# Editing a minibinder against a bacterial winged helix-turn-helix regulator

The target, a bacterial winged helix-turn-helix transcriptional regulator: MLELTRPDGKTVTFNCPVEASLSVVAGKWKLVILWYLRSSILRFSELRRAMPDVTQQMLTAQLRELEADGVVKRRVYPQVPPKVEYSITEFGRTLDPLVDEMYRWGGVYIAHMRGHAEKRSRRQKR

The starting design, a 93-residue minibinder: DAAYFLAKGVLELLRLAESGSPDARKVYRERVRHFRRFIADIRRQAGSVSGERRRLNDEVVAVVQRALRYFRETGEPDRELIARLERLFERLD

Predicted structure:
Amino acid sequence: MLELTRPDGKTVTFNCPVEASLSVVAGKWKLVILWYLRSSILRFSELRRAMPDVTQQMLTAQLRELEADGVVKRRVYPQVPPKVEYSITEFGRTLDPLVDEMYRWGGVYIAHMRGHAEKRSRRQKR
Amino acid sequence: DAAYFLAKGVLELLRLAESGSPDARKVYRERVRHFRRFIADIRRQAGSVSGERRRLNDEVVAVVQRALRYFRETGEPDRELIARLERLFERLD
């Protein structure tokens, strides 16, 4: 059993390190957010542009969790209207190999599914 | 939108280099592999966009590749290529 105290003082436990990884990156959008933030600092509206199917409420929640885990940094510039930017922290960059592998395996999956569609199309034409 | 995010990220790097920041090479090393993946995504999806959008995306890729090569080889940004990429980025927005 692995036991950690979070920055907010709450204790969490894991049976193995994979559970700890999932506690940070689970959910539909967190790894996609990290994918886009690897190339640039982005505003909230730009993240929404990258992920048009995400709701504003969901994106806000995902970013808040990533910030709480120390993976993403939120910066507010005091101007009118306020400018808000998101970037990956140095700690967050330790997730880069995981994001890379998700991208690579996602490509394998897409190629696999395209092969199935082509086989079905050829059989239907016959 | 892969062309938008590619252009944005590369401009951010090149503007940092233009400012004389000592961090520009570190940022290049951190991001170059990711830029190549955006390029691959643009090419993979070329058949899914209009001819006009495809030509714009192809020009973005060509300018980005030249600008990154120049920066890798010299350590300096090519200001002409920054200006071209800025104009393309405005058309992507």
């Amino acid at each position: 059993m692995l036991e950690l105290t979070r920055p907010d003082g709450k204790t969490v436990t894991f049976n193995c390190p994979v559970e700890a990884s999932l506690s940070v990156v689970a959910g539909k959008w967190k790894l996609v957010i990290l994918w886009y933030l690897r190339s640039s600092i982005l505003r909230f509206s730009e993240l929404r542009r990258a992920m048009p199917d995400v709701t504003q409420q969901m994106l806000t929640a995902q970013l808040r969790e990533l910030e709480a885990d120390g993976v993403v940094k939120r910066r507010v510039y005091p101007q009118v209207p306020p400018k808000v930017e998101y970037s990956i922290t140095e700690f967050g960059r330790t997730l880069d190999p995981l994001v890379d592998e998700m991208y690579r395996w996602g490509g394998v999956y897409i190629a696999h599914m395209r092969g199935h569609a082509e086989k079905r199309s050829r059989r239907q034409k016959r | 939108d892969a062309a938008y995010f590619l252009a944005k990220g590369v401009l951010e790097l090149l503007r940092l280099a233009e400012s004389g920041s000592p961090d520009a090479r570190k940022v290049y090393r951190e991001r170059v592999r990711h830029f190549r993946r955006f390029i691959a995504d643009i090419r993979r999806q070329a058949g899914s966009v209009s001819g006009e959008r495809r030509r714009l995306n192809d020009e973005v890729v060509a300018v980005v590749q030249r600008a990154l090569r120049y920066f890798r080889e010299t350590g300096e940004p090519d200001r002409e290529l920054i200006a071209r990429l800025e104009r393309l980025f405005e058309r992507l927005d």

The binder met the target mainly through two helices. Helix 1 lay against the target's Ser40–Leu42 loop and helical residues Tyr36, Glu46, Arg49 and Ala50. Helix 2 faced the target's Trp35, Arg38, Ser39, Glu90, Arg93, Asp100 and Tyr103.

All structures and binding effects described here were computed, not measured in a laboratory. Every edit was made to the binder, starting from the best design so far.

## Arg44→Lys

Arg44, on helix 2, only grazed target Arg114. Checked in silico, Arg44→Lys looked like a wash and was not kept. Lysine made no lasting contact, suggesting a peripheral position.

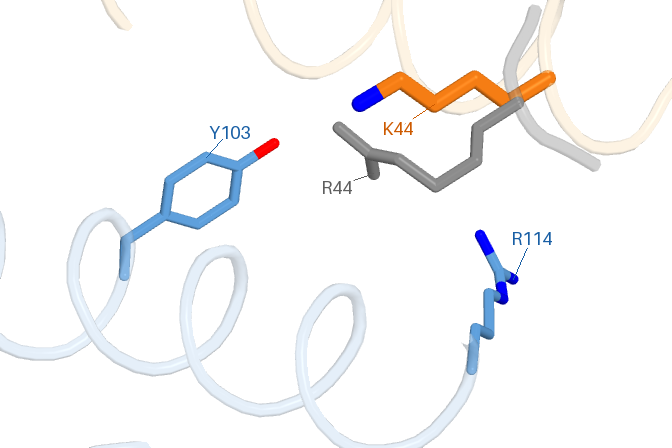
Arg44→Lys near target Tyr103 and Arg114, with the old side chain gray, the new one orange and target residues blue. The close-ups each come from a single predicted structure, whose polar contacts are dashed; only those that persist from model to model count as bonds in the text.

## Tyr4→Trp and His34→Gln

Tyr4, on helix 1, hydrogen-bonded to target Glu46 and lay against Arg49. His34, on helix 2, packed against target Trp35, Arg38 and Ser39 and hydrogen-bonded to the Trp35 backbone.

The modelled interaction gained strength, and this variant became the best design so far. Trp4 rested on Glu46 and Arg49 without the hydrogen bond. Gln34 kept histidine's contacts and added a hydrogen bond to Arg38. A broader ring or a flexible amide could each have helped; neither was tested alone.

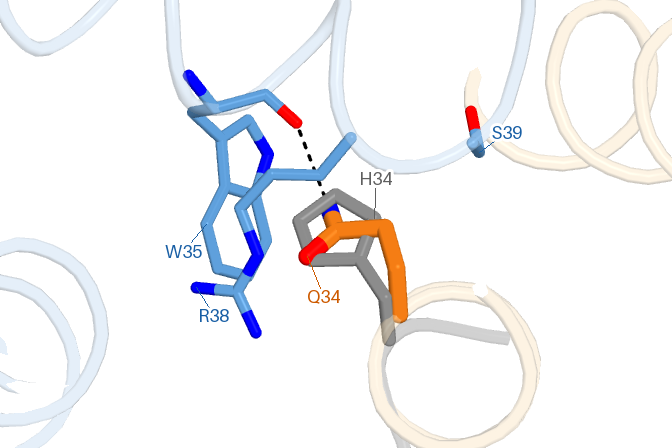
His34→Gln with target Trp35, Arg38 and Ser39.

## Gln34→Glu

Gln34 hydrogen-bonded to both target Arg38 and the Trp35 backbone. With glutamate there, the variant was predicted to bind far less strongly and was dropped. Glu34 formed a salt bridge with Arg38, but lost Trp35 and Ser39 and sat near the target's negative Asp100. Repulsion probably contributed, as did losing the amide: a carboxylate cannot donate a hydrogen bond to a backbone carbonyl.

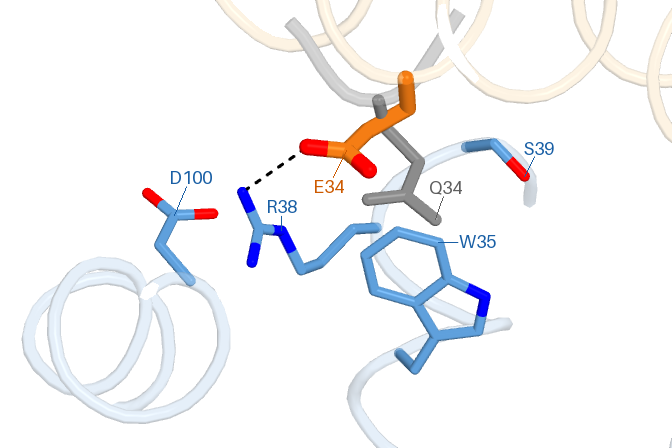
Gln34→Glu with target Trp35, Arg38, Ser39 and Asp100.

## Arg31→Thr

Arg31, on helix 2, touched target Ser39 and Ser40 and hydrogen-bonded to the Ser39 backbone. For Arg31→Thr, predicted binding was steady, so arginine stayed. Threonine packed against Arg38 and Ser39, while binder Gln34 gained a hydrogen bond to Ser39, perhaps offsetting the lost one.

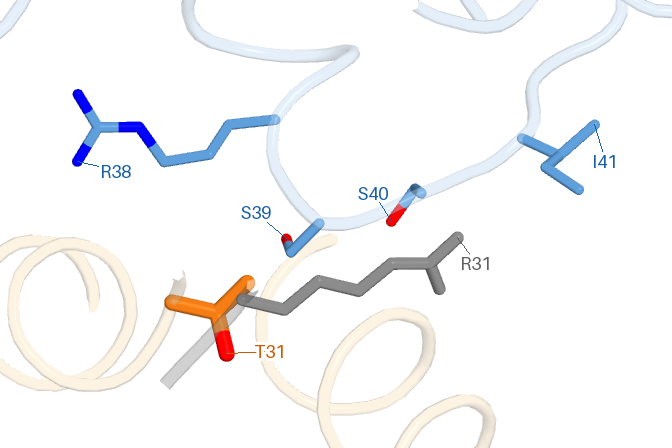
Arg31→Thr with target Arg38, Ser39, Ser40 and Ile41.

## Asp41→Glu

Asp41, on helix 2, touched and hydrogen-bonded to target Tyr103. With Asp41→Glu in the sequence, expected affinity was essentially unchanged, and aspartate stayed. The longer acid kept the hydrogen bond, so either length apparently served.

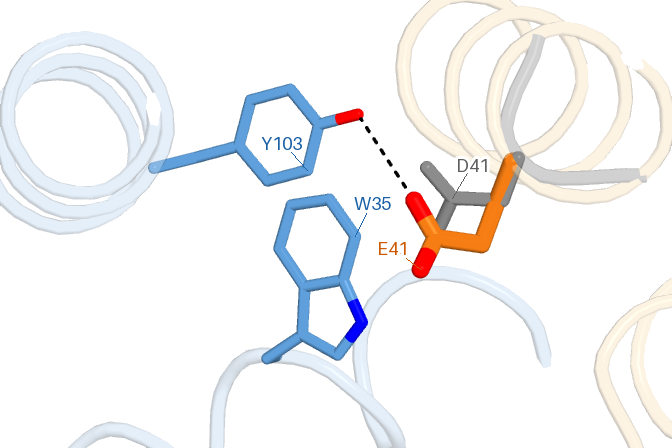
Asp41→Glu with target Trp35 and Tyr103.

## Gly9→Leu

Gly9, on helix 1, brushed target Ser39 and Ser40. Gly9→Leu was predicted to be highly detrimental to binding and was discarded. The variant could not be placed reliably on the target. Glycine probably allowed a close approach that left no room for leucine.

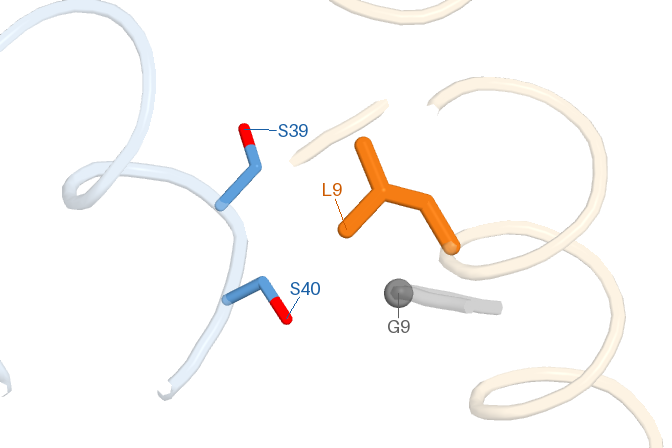
Gly9→Leu with target Ser39 and Ser40.

## Arg37→Tyr

Arg37, on helix 2, lay against target Trp35 and Tyr103. Checked in silico, Arg37→Tyr looked like an upgrade and joined the best design so far. Tyrosine kept both contacts, and also packed against and hydrogen-bonded to target Asp100. Binder Phe38 now reached Trp35 too. The ring likely suited its aromatic neighbours while the hydroxyl satisfied the acid.

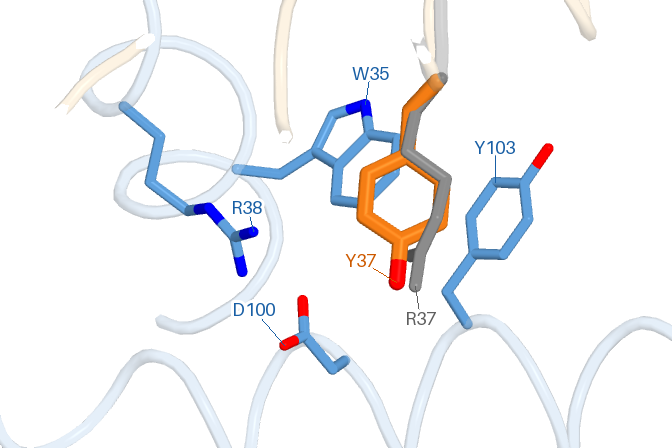
Arg37→Tyr with target Trp35, Arg38, Asp100 and Tyr103.

## Glu12→Tyr and Arg31→Gln

Glu12, on helix 1, touched target Ser40 and Ile41 and hydrogen-bonded to the Ile41 backbone; Arg31 bonded to the Ser39 backbone. The modelled interaction lost a great deal of strength, and both edits were dropped. No dependable bound arrangement emerged. Earlier tolerance of Thr31 cast suspicion on the bulky Tyr12, without clearing Gln31.

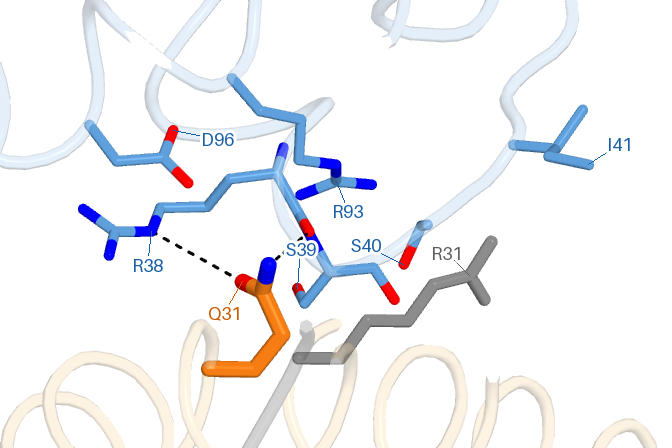
Arg31→Gln with target Arg38, Ser39, Ser40, Ile41 and Arg93.

## Phe5→Ala and Asp41→Glu

Phe5, on helix 1, nestled among target Tyr36, Leu42, Arg49 and Ala50, while Asp41 bonded to Tyr103. This variant was predicted to bind less strongly and was set aside. Ala5 reached only Tyr36, whereas Glu41 preserved aspartate's contacts. Since Asp41→Glu alone had been neutral, emptying the largely hydrophobic patch was the likely cause.

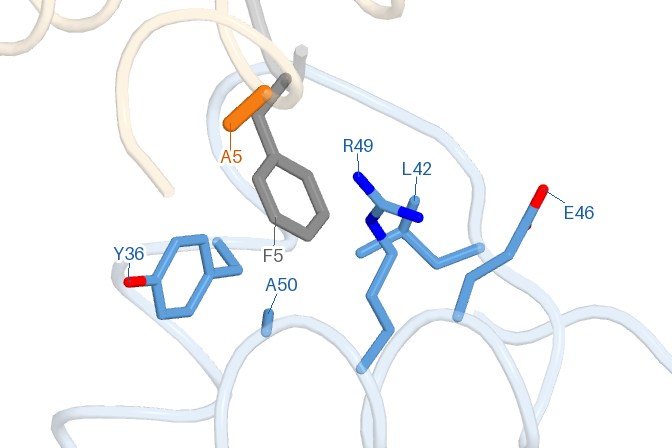
Phe5→Ala with target Tyr36, Leu42, Glu46, Arg49 and Ala50.

## Gln34→Leu and Phe38→Leu

Gln34 made its two hydrogen bonds, and Phe38, one turn along helix 2, covered target Trp35, Tyr36 and Ser39. For this pair, computed binding was far lower, and neither edit was kept. Leu34 still packed but could not hydrogen-bond, and Leu38 only skimmed Ser39. Either loss could have mattered.

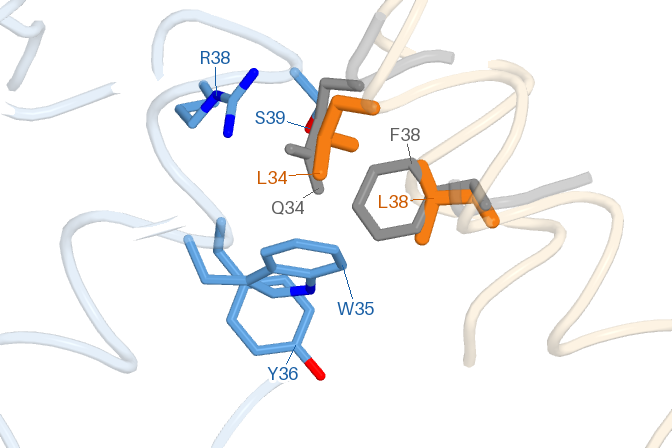
Gln34→Leu and Phe38→Leu with target Trp35, Tyr36, Arg38 and Ser39.

## Phe35→Ile and Phe38→Met

Both helix 2 phenylalanines touched target Ser39, and Phe38 also reached Trp35 and Tyr36. Once both were replaced, expected affinity was lower, so the rings stayed. Ile35 made no stable contact and Met38 hardly reached Ser39. Hydrophobicity without the rings' shape was apparently insufficient, although their separate contributions were unresolved.

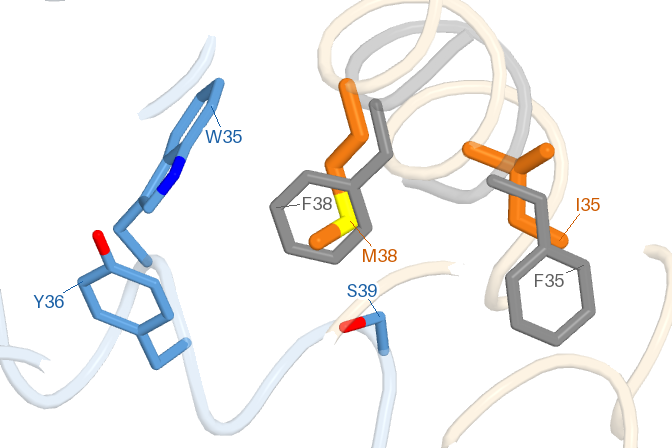
Phe35→Ile and Phe38→Met with target Trp35, Tyr36 and Ser39.

## Phe5→Tyr

Phe5 filled the patch formed by target Tyr36, Leu42, Arg49 and Ala50. Phe5→Tyr was predicted to be neutral and was not adopted. Tyrosine kept that packing and hydrogen-bonded to the backbone at Glu46 and Ala50. Those bonds may only have repaid the cost of removing water from the hydroxyl.

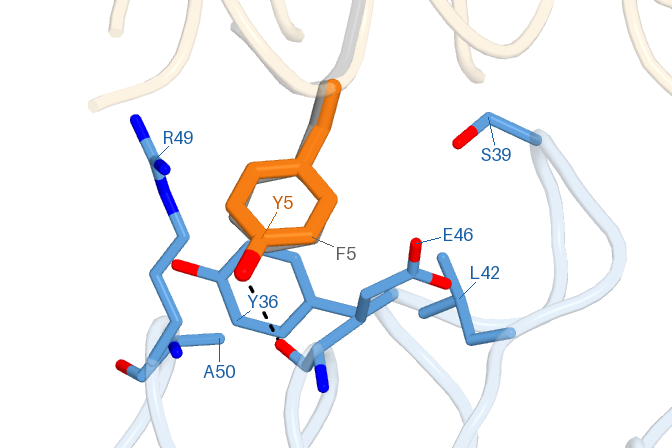
Phe5→Tyr with target Tyr36, Leu42, Glu46, Arg49 and Ala50.

## Trp4→Phe

Trp4 rested on target Glu46 and Arg49. Checked in silico, Trp4→Phe made little difference, and tryptophan remained. Phenylalanine covered the same two residues, suggesting that a single ring sufficed.

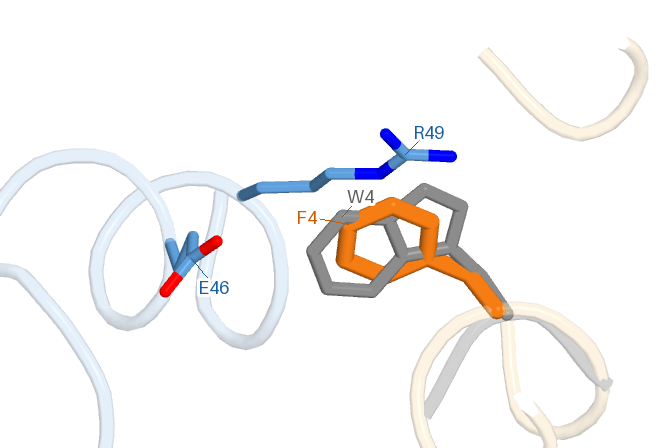
Trp4→Phe with target Glu46 and Arg49.

## Asp1→Lys and Trp4→Ser

Asp1, at the binder's N-terminus, formed a salt bridge with target Arg49, which Trp4 also packed against. The modelled interaction lost strength, and the pair was dropped. Lys1 hydrogen-bonded to the target's Ala50 backbone instead, and Ser4 scarcely reached Arg49. Losing both an opposite charge and a ring around that arginine plausibly explained the decline.

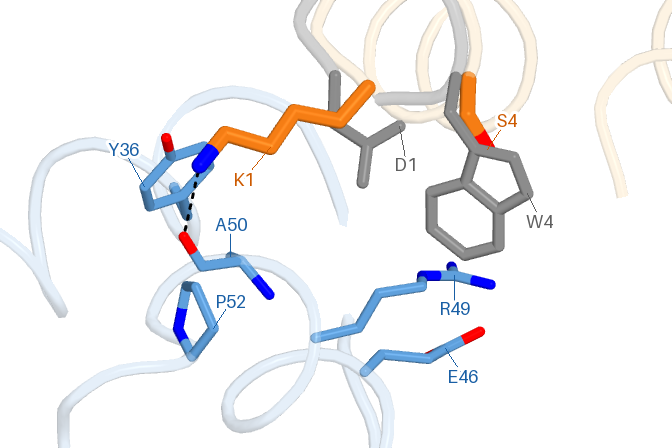
Asp1→Lys and Trp4→Ser with target Glu46, Arg49 and Ala50.

## Gln34→Glu and Tyr37→His

Gln34 bonded to target Trp35 and Arg38, and Tyr37 to Asp100. The variant was predicted to bind far less strongly and was discarded. Glu34 again paired with Arg38 close to Asp100, while His37 kept Trp35 and Tyr103 but lost Asp100. Gln34→Glu had been very costly alone, so histidine's own effect could not be judged.

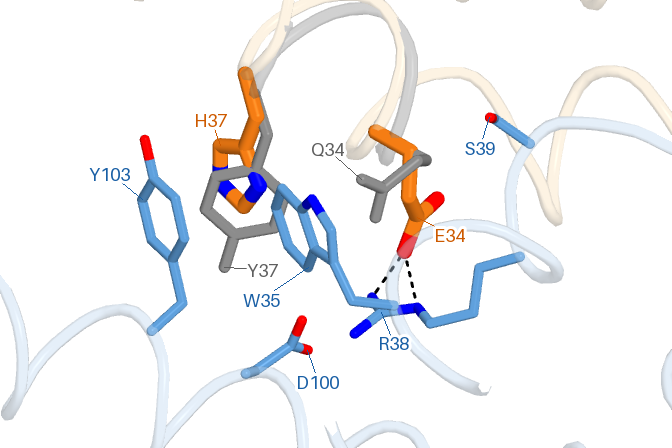
Gln34→Glu and Tyr37→His with target Trp35, Arg38, Ser39, Asp100 and Tyr103.

## Lys8→Ile

Lys8, on helix 1, stretched across target Ser40, Leu42 and Glu46, forming a salt bridge with the last. For Lys8→Ile, predicted binding was lower, and lysine stayed. Isoleucine only brushed Ser40 and Glu46, probably lacking both the reach and the charge for this spot.

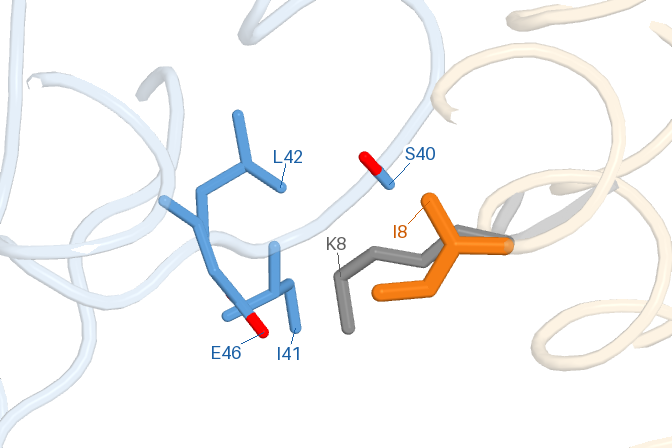
Lys8→Ile with target Ser40, Ile41, Leu42 and Glu46.

## Glu12→Lys and Tyr37→Asn

Glu12 held the target's Ile41 backbone, and Tyr37 spanned Trp35, Asp100 and Tyr103. With both edits in place, expected affinity was far lower, and neither was retained. Lys12 made only glancing contact with the loop, and Asn37 touched just Trp35. Lysine cannot accept a backbone hydrogen bond and asparagine is short, so both may have contributed.

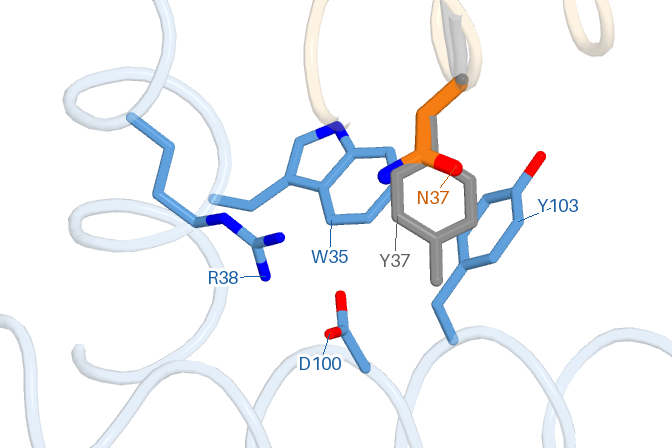
Tyr37→Asn with target Trp35, Arg38, Asp100 and Tyr103.

## Arg33→Thr and Arg44→Ala

On helix 2, Arg33 formed a salt bridge with target Asp100, and Arg44 grazed Tyr103. The pair was predicted to be neutral and was not carried forward. Thr33 barely reached Arg38 and Asp100, and Ala44 had no persistent partner. The salt bridge apparently added little, as is common where water competes for the charges.

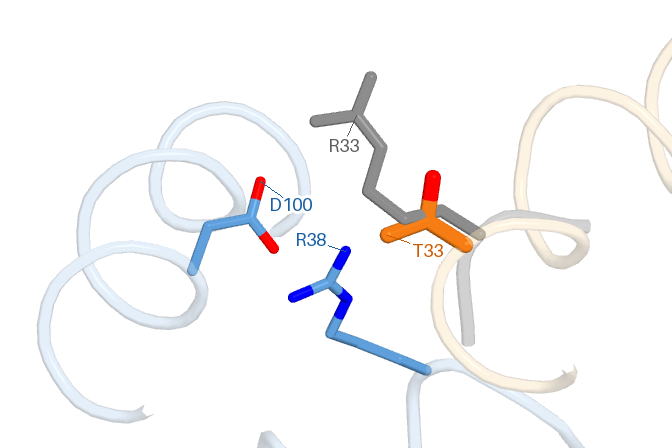
Arg33→Thr with target Arg38 and Asp100.

## The best design

The best design overall carried Tyr4→Trp, His34→Gln and Arg37→Tyr. It was predicted to bind far better than the start, with a confidently modelled interface.

Its sequence: DAAWFLAKGVLELLRLAESGSPDARKVYRERVRQFRYFIADIRRQAGSVSGERRRLNDEVVAVVQRALRYFRETGEPDRELIARLERLFERLD

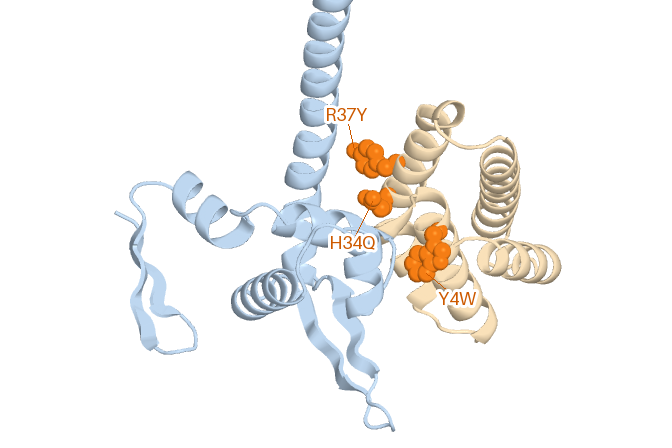
The final complex, with the target pale blue, the binder pale orange and side chains that differ from the start as orange spheres.

## What this target wants

On binder helix 2, the predictions favored tyrosine at 37, spanning target Trp35, Asp100 and Tyr103, and a neutral hydrogen-bond donor such as glutamine at 34, reaching the Trp35 backbone. They also favored keeping binder Phe35 and Phe38, though these were never changed singly.

On helix 1, they favored an aromatic ring at 5 against target Tyr36 and Leu42, lysine at 8 for Glu46, and glycine at 9 beside Ser39 and Ser40. Paired edits gave weaker support for an acid at 1 and a ring at 4 beside target Arg49, and for glutamate at 12 against the Ile41 backbone.

Binder positions 33 and 44 looked permissive, 31 accepted threonine, and 41 took either acid. The predictions argued against a negative charge at 34, bulk at 9, and replacing the interface rings with smaller, non-aromatic side chains.